# Nanobody swaps against 2-C-methyl-D-erythritol 2,4-cyclodiphosphate synthase

The target is 2-C-methyl-D-erythritol 2,4-cyclodiphosphate synthase from Thermotogae.

Target sequence: MLSIGYGFDAHVLEEGGEGLVIGGVVVSREWSPKSHSDGDALVHAIIDALLGASGLGNIGELFPENEKNRGRYSVDFLVDVGAMLHEARLEVVNLDSVVILENVTLTPYLEEMKRRVSSSILTSKSAISIKPKSGNGLYPGQVVAHAVCLVGK

Starting nanobody, numbered sequentially along the chain: QVQLVESGGGLVQAGGSLRLSCAASGSIYSMRRTGWYRQAPGKERELVAAITSSGVGLYADSVKGRFTISRDNAKNTVYLQMNSLKPEDTAVYYCNFLSLNVEEPPPELDDYWGKGTPVTVSS

Here is the predicted structure of the unmutated complex.
Amino acid sequence: MLSIGYGFDAHVLEEGGEGLVIGGVVVSREWSPKSHSDGDALVHAIIDALLGASGLGNIGELFPENEKNRGRYSVDFLVDVGAMLHEARLEVVNLDSVVILENVTLTPYLEEMKRRVSSSILTSKSAISIKPKSGNGLYPGQVVAHAVCLVGK
Amino acid sequence: QVQLVESGGGLVQAGGSLRLSCAASGSIYSMRRTGWYRQAPGKERELVAAITSSGVGLYADSVKGRFTISRDNAKNTVYLQMNSLKPEDTAVYYCNFLSLNVEEPPPELDDYWGKGTPVTVSS
């Protein structure tokens, strides 16, 4: 049995700050997301897609803003989701994604993003596709991520 | 900079036990998941066991009930207790640390791998 999952996240970007992380990789120190978290839009979209496909919950239910989760990063939650999938005997068949970002060229970081995401969820790097888009002037000052996955037993 | 050193492998008779250790040398870092993979000749590397920073233990079905993973955060060390060993467990065992580099914000997640320790289980 195969189940599809879909996730989406977006953040406004500001100059400066602590930097921009996408897929677990620092891609810029000139820009940062306006977010109460580390603002990794790709990881958030991936988590939503995986949880949607698996029926294991949603980000707010599993990773509420509380003292237990204080100081945790988006990739920490991704690692936990990977463990949950394994315990449920669910396999990620593949995951495809789009990242729209006009401010930073992502091509140099793509292989490392795939490696970190696949490692986080205990799947093959070949199962992960990340497609950067410039947005063609339609998405200034933001980062947008979409993710879709197939999960099976 | 960071090196993972496995120990405890070797030759053992079927039904026997081994205890693998893997220690990080180098800079202190935050372990988010640590574990063991194995690779037999001509086969793909496979997850054997892992433990997350939240304490969740993961085991391949082929080793569940026979192997136990544990970690010592103060020593940056992960252990794999392997009991009731079978010839099918023969492989090179690699430890893996999935850790945050927190030297500069924002932190990055990175994988570290040991060189591997051979385990041979004779029938």
């Amino acid at each position: 049995m195969l189940s599809i999952g879909y996730g989406f996240d977006a953040h406004v970007l500001e100059e400066g700050g602590e930097g921009l992380v996408i897929g677990g990789v620092v891609v810029s120190r000139e820009w940062s997301p306006k977010s109460h978290s580390d603002g990794d839009a790709l990881v958030h979209a991936i988590i939503d897609a995986l949880l949607g496909a698996s029926g294991l919950g949603n980000i707010g239910e599993l990773f509420p803003e509380n003292e237990k989760n204080r100081g945790r990063y988006s990739v920490d939650f991704l690692v936990d989701v990977g463990a949950m999938l394994h315990e449920a005997r669910l396999e990620v068949v593949n995951l495809d994604s789009v990242v729209i970002l006009e401010n930073v060229t992502l091509t140099p970081y793509l292989e490392e993003m795939k490696r970190r995401v696949s490692s986080s969820i205990l799947t093959s790097k070949s199962a992960i596709s990340i497609k950067p888009k410039s947005g063609n002037g339609l998405y200034p000052g933001q980062v947008v991520a979409h993710a879709v996955c197939l999960v099976g037993k | 900079q960071v090196q993972l050193v496995e120990s405890g492998g070797g030759l053992v008779q079927a039904g026997g036990s081994l205890r693998l250790s893997c220690a990080a040398s180098g800079s202190i870092y935050s372990m988010r998941r640590t574990g063991w993979y194995r690779q037999a000749p001509g086969k793909e590397r496979e997850l054997v066991a892992a433990i997350t920073s939240s304490g969740v233990g993961l085991y391949a079905d082929s080793v569940k009930g026979r192997f136990t993973i544990s970690r010592d955060n103060a020593k940056n060390t992960v252990y794999l207790q392997m009991n009731s060993l079978k010839p099918e467990d023969t492989a090179v065992y690699y430890c893996n640390f999935l850790s945050l580099n927190v030297e500069e914000p924002p932190p990055e997640l990175d994988d570290y791998w040991g060189k591997g320790t051979p385990v041979t289980v004779s029938s």

Every structure and outcome here is a computed prediction, and no binding has been measured.

## Candidate 1: Leu98→Gln and Glu108→Arg

Owing to Leu98→Gln and Glu108→Arg, both in CDR3, the complex is predicted to weaken sharply. Originally, Leu98 rests on target Ser119, while Glu108 contacts target Val26 and forms a salt bridge with target Arg116. The variant has no reliable pose. Charge reversal beside Arg116 may hurt, but the swaps cannot be separated.

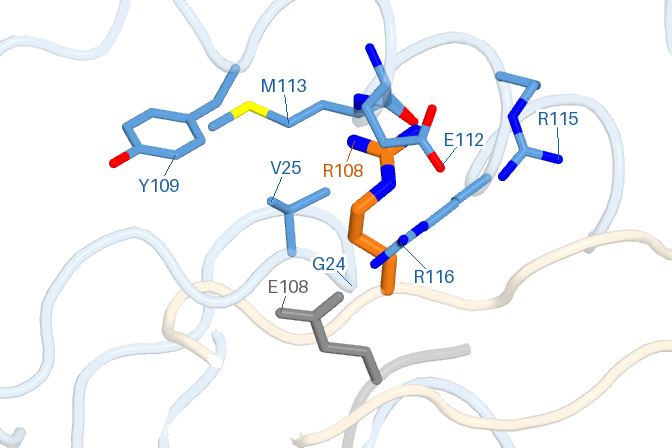
Glu108→Arg overlaid on the earlier pose, with the old side chain gray, the new one orange, and target residues including Glu112, Arg115 and Arg116 blue. These views use one predicted model apiece and draw its polar contacts as dashes; the text counts only contacts that most of the models share.

## Candidate 2: Leu58→Trp and Leu98→Gln

Following Leu58→Trp and Leu98→Gln, the nanobody is expected to bind far less tightly. Leu58 in CDR2 lies against target helix residues Ala83, His86 and Glu87, where tryptophan could be too bulky. However, no dependable pose emerges, and the glutamine shared with candidate 1 could be responsible.

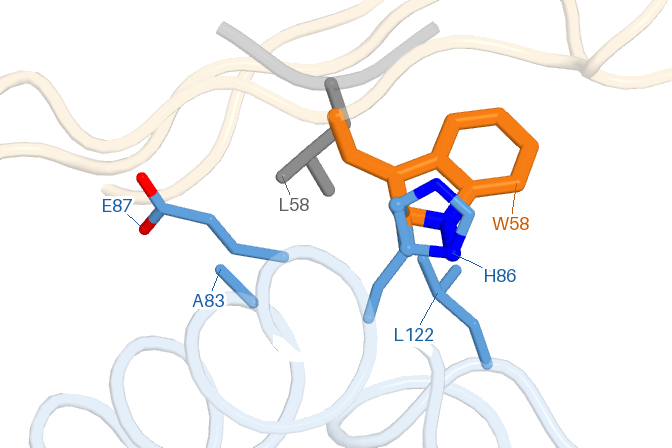
Leu58→Trp beside target Ala83, His86, Glu87 and Leu122.

## Candidate 3: Leu98→Tyr

The predicted verdict on Leu98→Tyr is strongly destabilizing for binding. A ring and hydroxyl replace the aliphatic side chain that meets target Ser119. This swap alone leaves the starting nanobody without a trustworthy pose, so no new contacts explain the loss.

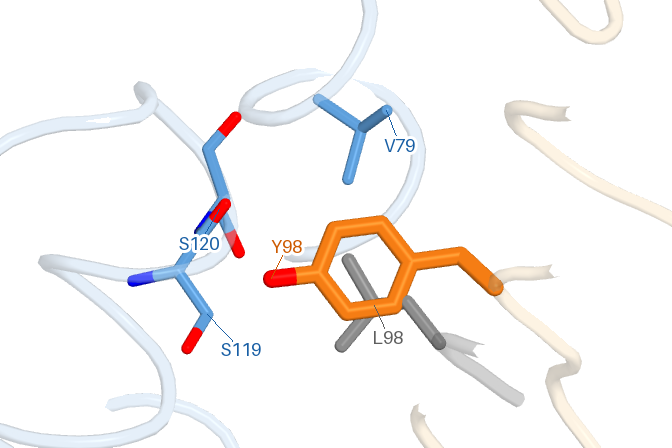
Leu98→Tyr beside target Val79, Ser119 and Ser120.

## Candidate 4: Tyr59→Phe and Pro105→Ala

The Tyr59→Phe, Pro105→Ala variant is modelled as about equivalent to the starting design, which stays in place. In CDR2, Tyr59 only grazes target His86 and Glu87, and phenylalanine still grazes His86. In CDR3, alanine preserves proline's backbone hydrogen bond to target Arg29, suggesting that this bond needs no particular side chain.

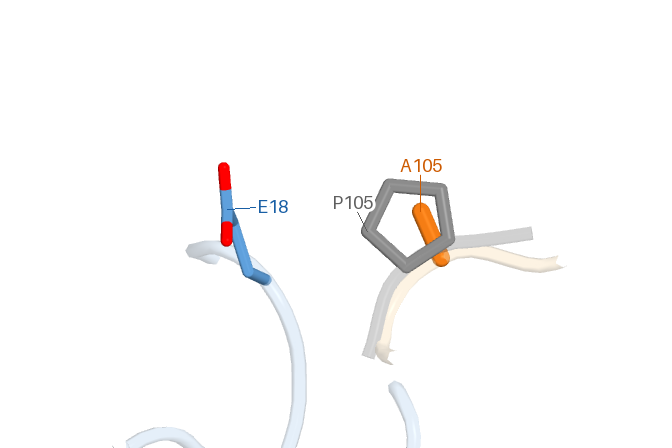
Pro105→Ala near target Glu18.

## Candidate 5: Leu98→Lys and Asp110→Glu

Leu98→Lys with Asp110→Glu is predicted to be strongly affinity-reducing. Lysine puts a charge where leucine meets target Ser119. Glutamate lengthens a CDR3 acid that pairs with target Arg115 but also lies near the like-charged target Glu112. Either could be unfavorable, and the pose is too uncertain to tell.

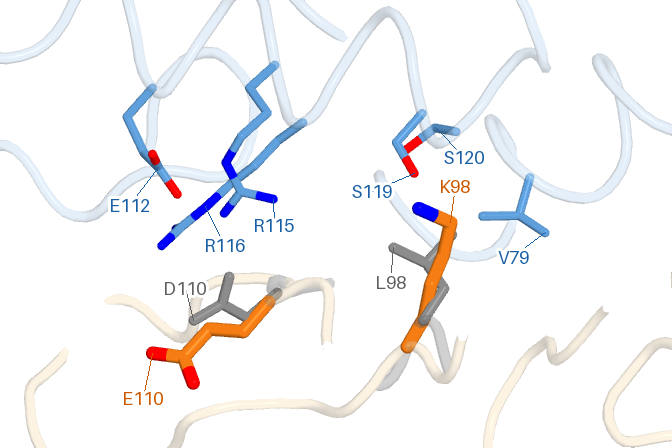
Leu98→Lys and Asp110→Glu overlaid on the earlier pose, near target Glu112, Arg115, Arg116 and Ser119.

## Candidate 6: Arg32→Tyr and Leu98→Tyr

With Arg32→Tyr and Leu98→Tyr, the complex is predicted to strengthen, and this becomes the best design so far. Position 32 in CDR1 trades its salt bridge with target Asp76 for packing across target Val75, Asp76 and Val79. Tyr98 lies against target Val79, Ser119 and Ser120, hydrogen-bonding to Ser120 and the Arg116 backbone.

In CDR2, Thr52 and Ser53 gain hydrogen bonds to target Asp80 and Asp76, respectively, and Val56 meets target Ala83. Binder residues 105–107 lose some contacts. Since Tyr98 alone is unfavorable, it appears to need the change at 32, perhaps because the rings together cover the hydrophobic Val79. Tyr32 is not tested alone.

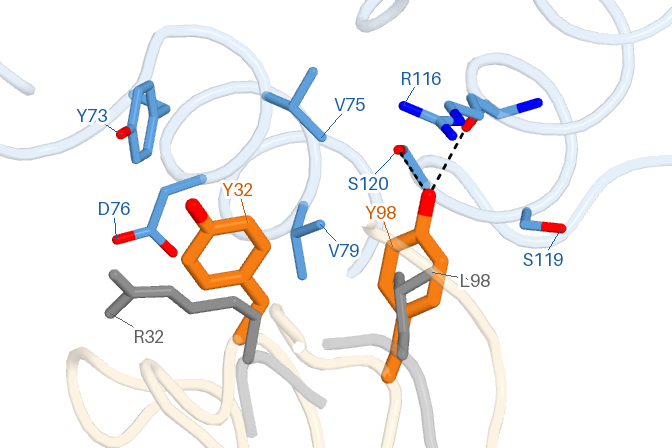
Arg32→Tyr and Leu98→Tyr beside target Val75, Asp76, Val79, Arg116, Ser119 and Ser120.

## Candidate 7: Tyr98→Leu and Ser99→Val

After Tyr98→Leu and Ser99→Val, the nanobody is expected to bind less tightly than the best design so far. Leucine only brushes target Val79, Ser119 and Ser120 and cannot make the hydroxyl's hydrogen bonds. Position 99 has no persistent contact either way. Losing tyrosine probably outweighs a regained salt bridge from binder Glu108 to target Arg116, though valine could also affect the loop.

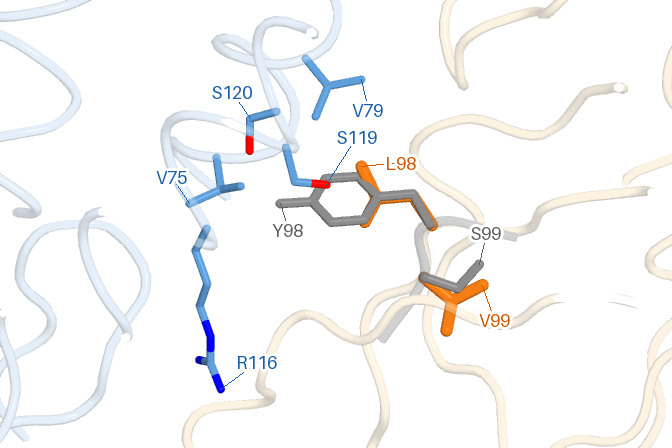
Tyr98→Leu and Ser99→Val near target Val79, Arg116, Ser119 and Ser120.

## Candidate 8: Asp111→Tyr

Asp111→Tyr in CDR3 is computed to be strongly destabilizing for binding. Aspartate scarcely reaches target Ser119, whereas tyrosine packs against it, so the contacts do not explain the drop. Removing a negative charge near target Arg115 may contribute.

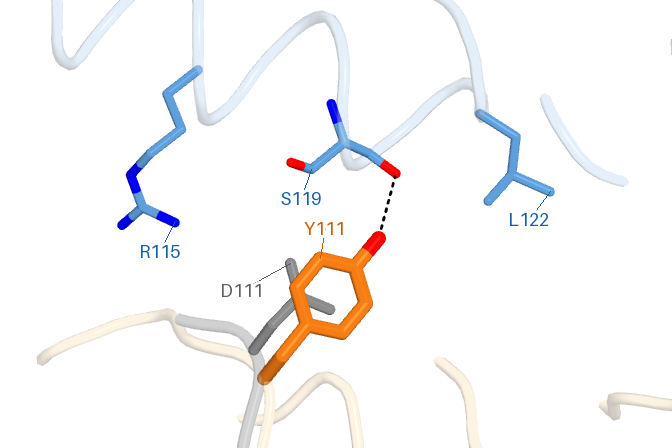
Asp111→Tyr near target Arg115, Ser119 and Leu122.

## Candidate 9: Tyr32→Thr and Arg33→Ser

The Tyr32→Thr, Arg33→Ser variant behaves in the model as a severely compromised binder. Tyr32 covers target Val75, Asp76 and Val79. Its CDR1 neighbor Arg33 lies against target Val79 and Leu122 and hydrogen-bonds to the target backbone at Ser119 and Ser120. The short replacements probably cannot span these surfaces, and no reliable pose remains.

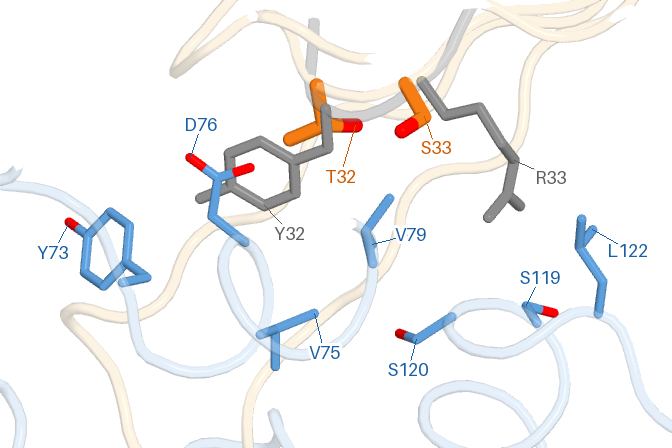
Tyr32→Thr and Arg33→Ser overlaid on the earlier pose, near target Val75, Asp76, Val79, Ser119, Ser120 and Leu122.

## Candidate 10: Arg33→Leu

The prediction marks Arg33→Leu as strongly affinity-reducing, with no settled pose. Leucine could offer hydrophobic contact to target Val79 and Leu122, but its side chain cannot donate hydrogen bonds. Arginine's bonds to the backbone of target Ser119 and Ser120, near the end of a helix, therefore look important.

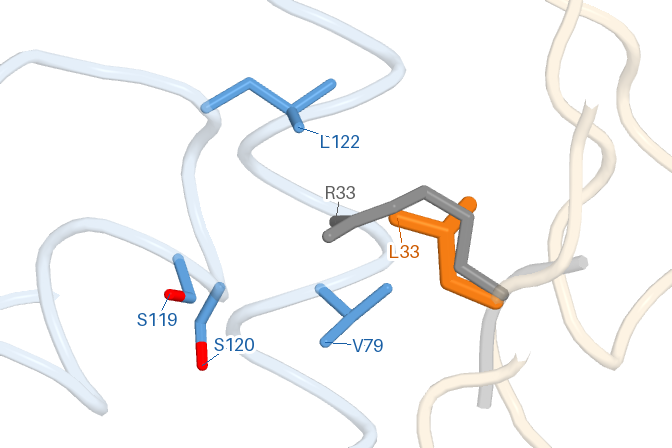
Arg33→Leu overlaid on the earlier pose, near target Val79, Ser119, Ser120 and Leu122.

## Candidate 11: Pro105→Tyr and Leu109→Tyr

Owing to Pro105→Tyr and Leu109→Tyr in CDR3, the modelled complex weakens. Tyr105 reaches target Glu18 and Arg29, where proline has no lasting contact. Tyr109 keeps leucine's packing against target Val75 and Arg116 and adds hydrogen bonds, including one to target Asp76.

Meanwhile, binder Tyr32 loses target Val75 and Val79, and binder Ser53 loses its bond to Asp76. The new ring at 109 may compete for that patch, although neither swap is isolated.

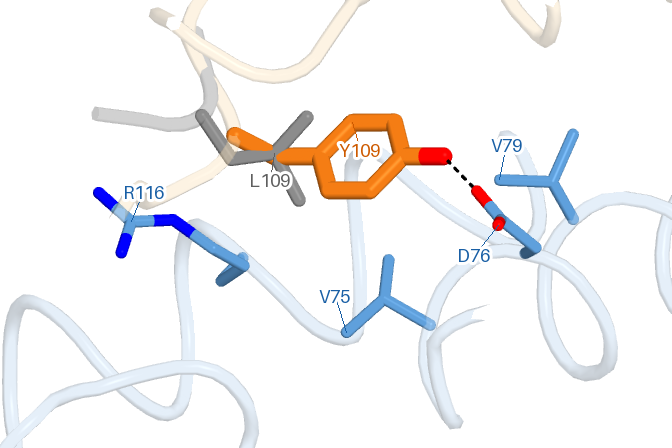
Leu109→Tyr beside target Val75, Asp76, Val79 and Arg116.

## Candidate 12: Tyr59→Met

Following Tyr59→Met, the nanobody is expected to bind about as tightly as the best design so far, and the swap is not kept. Both residues hydrogen-bond to target Glu87 through their own backbone, which probably explains why the ring is dispensable.

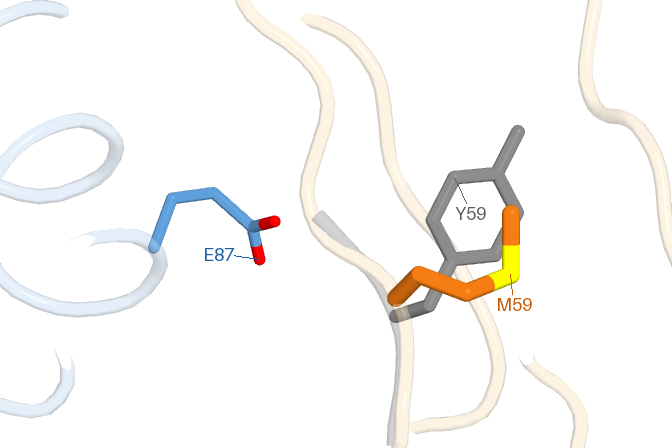
Tyr59→Met beside target Glu87.

## Candidate 13: Leu109→Val

The computed verdict on Leu109→Val is stabilizing for binding, and this becomes the best design so far. Valine gives up leucine's packing against target Val75 and Arg116 and only skims target Arg115. Binder Leu100 leaves target Tyr73 and takes over Val75 and Arg116, while binder Tyr98 gains a hydrogen bond to the target Ser120 backbone. The smaller residue seems to let CDR3 settle into a better fit.

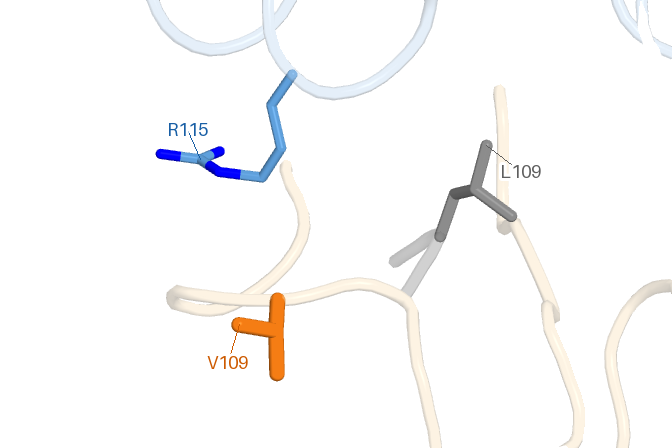
Leu109→Val near target Arg115, with the old binder overlaid on the new pose.

## Candidate 14: Val102→Ile

Variant Val102→Ile is predicted to roughly match the best design so far and is not carried forward. This CDR3 position keeps its contacts with target Val21 and Tyr73, and the extra carbon reaches target Val75. That gain may be offset elsewhere, as binder Tyr98 and Asn101 each lose a hydrogen bond and framework Leu47 leaves target His86.

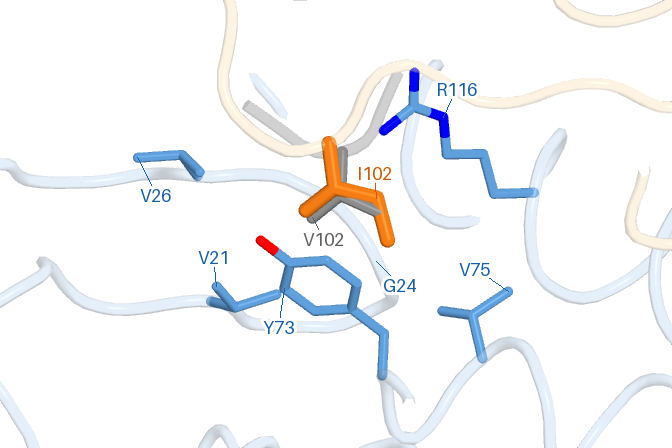
Val102→Ile among target Val21, Val26, Tyr73 and Val75.

## Candidate 15: Glu108→Tyr

Glu108→Tyr is modelled as affinity-reducing. Glutamate makes only marginal contact with target Arg115, as tyrosine does with target Arg116. Some contacts form elsewhere, but binder Leu47 loses target His86, and binder Leu58 and Tyr59 lose target Glu87. The cost may come from a shifted pose or from removing an acid near two arginines.

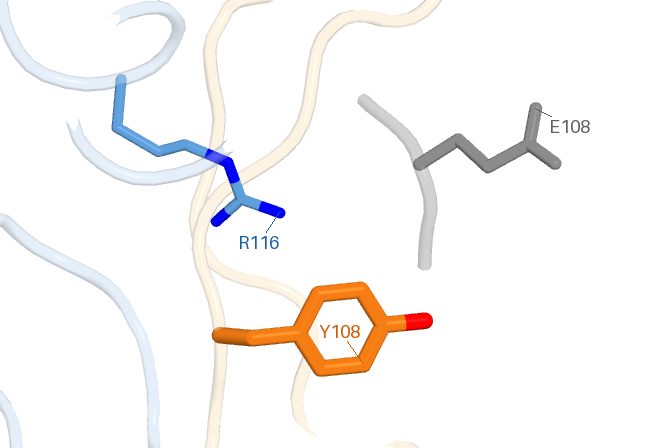
Glu108→Tyr near target Arg116, with the old binder overlaid on the new pose.

## Candidate 16: Tyr32→Trp

With Tyr32→Trp, the predicted complex weakens greatly. The larger ring keeps target Val75 and Asp76 but exchanges target Val79 for Tyr73. Binder Thr52 also loses Val79, and binder Leu47 and Pro106 lose target His86 and Glu112, respectively. Tryptophan appears to fit this helix face poorly and unsettle the wider interface.

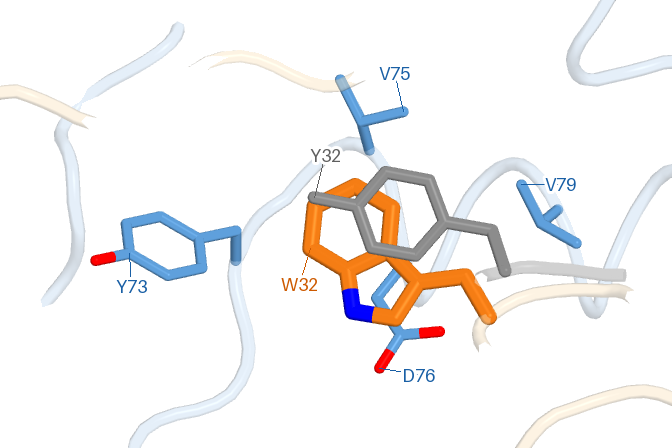
Tyr32→Trp beside target Tyr73, Val75, Asp76 and Val79.

## Candidate 17: Arg33→Ser

Following Arg33→Ser, the nanobody is expected to bind far less tightly, and its pose is unresolved even with Tyr32 present. Serine is polar but probably too short to reach the target backbone at Ser119 and Ser120 or cover target Val79 and Leu122. Together with the leucine result, this suggests that the site needs both length and hydrogen-bond donors.

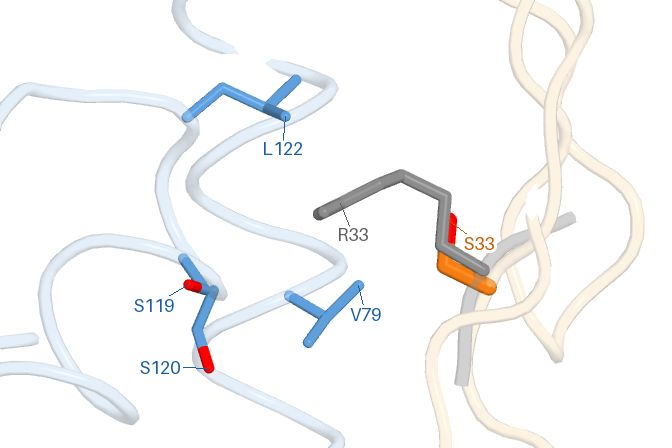
Arg33→Ser overlaid on the earlier pose, near target Val79, Ser119, Ser120 and Leu122.

## Candidate 18: Asn101→Glu

The predicted verdict on Asn101→Glu in CDR3 is roughly neutral for binding, so asparagine stays. Its backbone hydrogen bond to target Arg116 disappears, and glutamate finds no stable partner. New packing by binder Leu100, Pro105 and Pro106 may balance this and other losses.

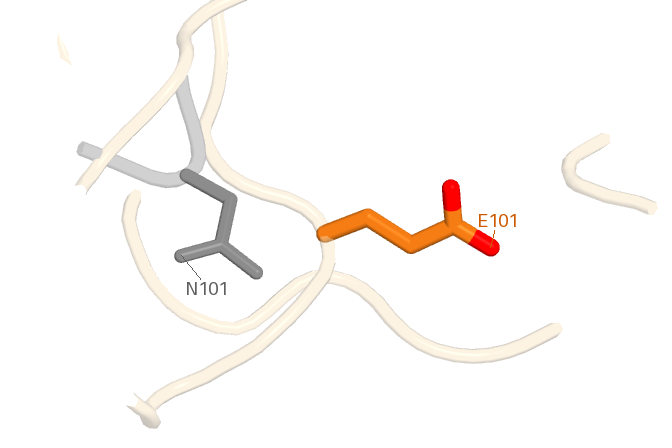
Asn101→Glu with the old binder overlaid on the new pose and no target residue close enough to be drawn.

## The final design and what the target favors

The overall best is candidate 13, carrying Arg32→Tyr, Leu98→Tyr and Leu109→Val. It is predicted to bind far better than the starting nanobody, with a confidently modelled interface.

Final sequence: QVQLVESGGGLVQAGGSLRLSCAASGSIYSMYRTGWYRQAPGKERELVAAITSSGVGLYADSVKGRFTISRDNAKNTVYLQMNSLKPEDTAVYYCNFYSLNVEEPPPEVDDYWGKGTPVTVSS

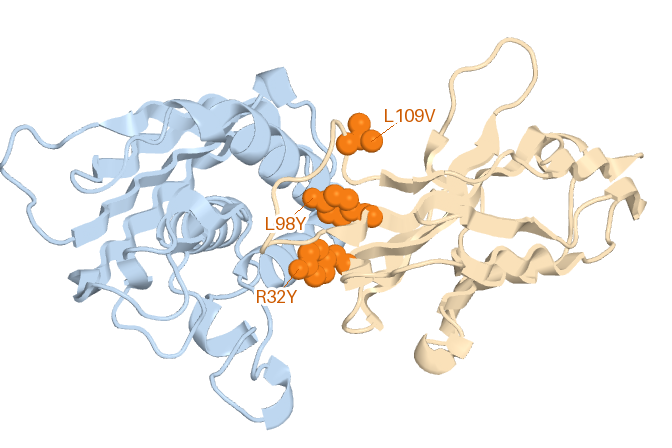
The final complex, with the target pale blue, the binder pale orange, and side chains that differ from the start as orange spheres.

The predictions favor a core of binder Tyr32, Arg33 and Tyr98 around target Val79. Position 32 suits a ring of tyrosine's size, and 33 a long hydrogen-bond donor that reaches the target backbone at Ser119 and Ser120. Position 98 suits a ring with a hydroxyl, provided Tyr32 accompanies it. At 109, valine is preferred to leucine, apparently leaving target Val75 and Arg116 to binder Leu100.

Around this core, the model places small hydroxyl side chains at binder 52–54 against target Asp76 and Asp80, and binder Leu58 against target Ala83, His86 and Glu87. Salt bridges join binder Asp61, Lys64, Glu103 and Asp110 to target Arg89, Glu87, Arg29 and Arg116, respectively. None of these positions is tested alone. Binder positions 59, 101 and 102 tolerate the swaps tried.

The predictions argue against leucine or serine at 33, tryptophan at 32, and tyrosine in place of the acids at 108 and 111. They also disfavor added bulk that makes new contacts while the core loses its own.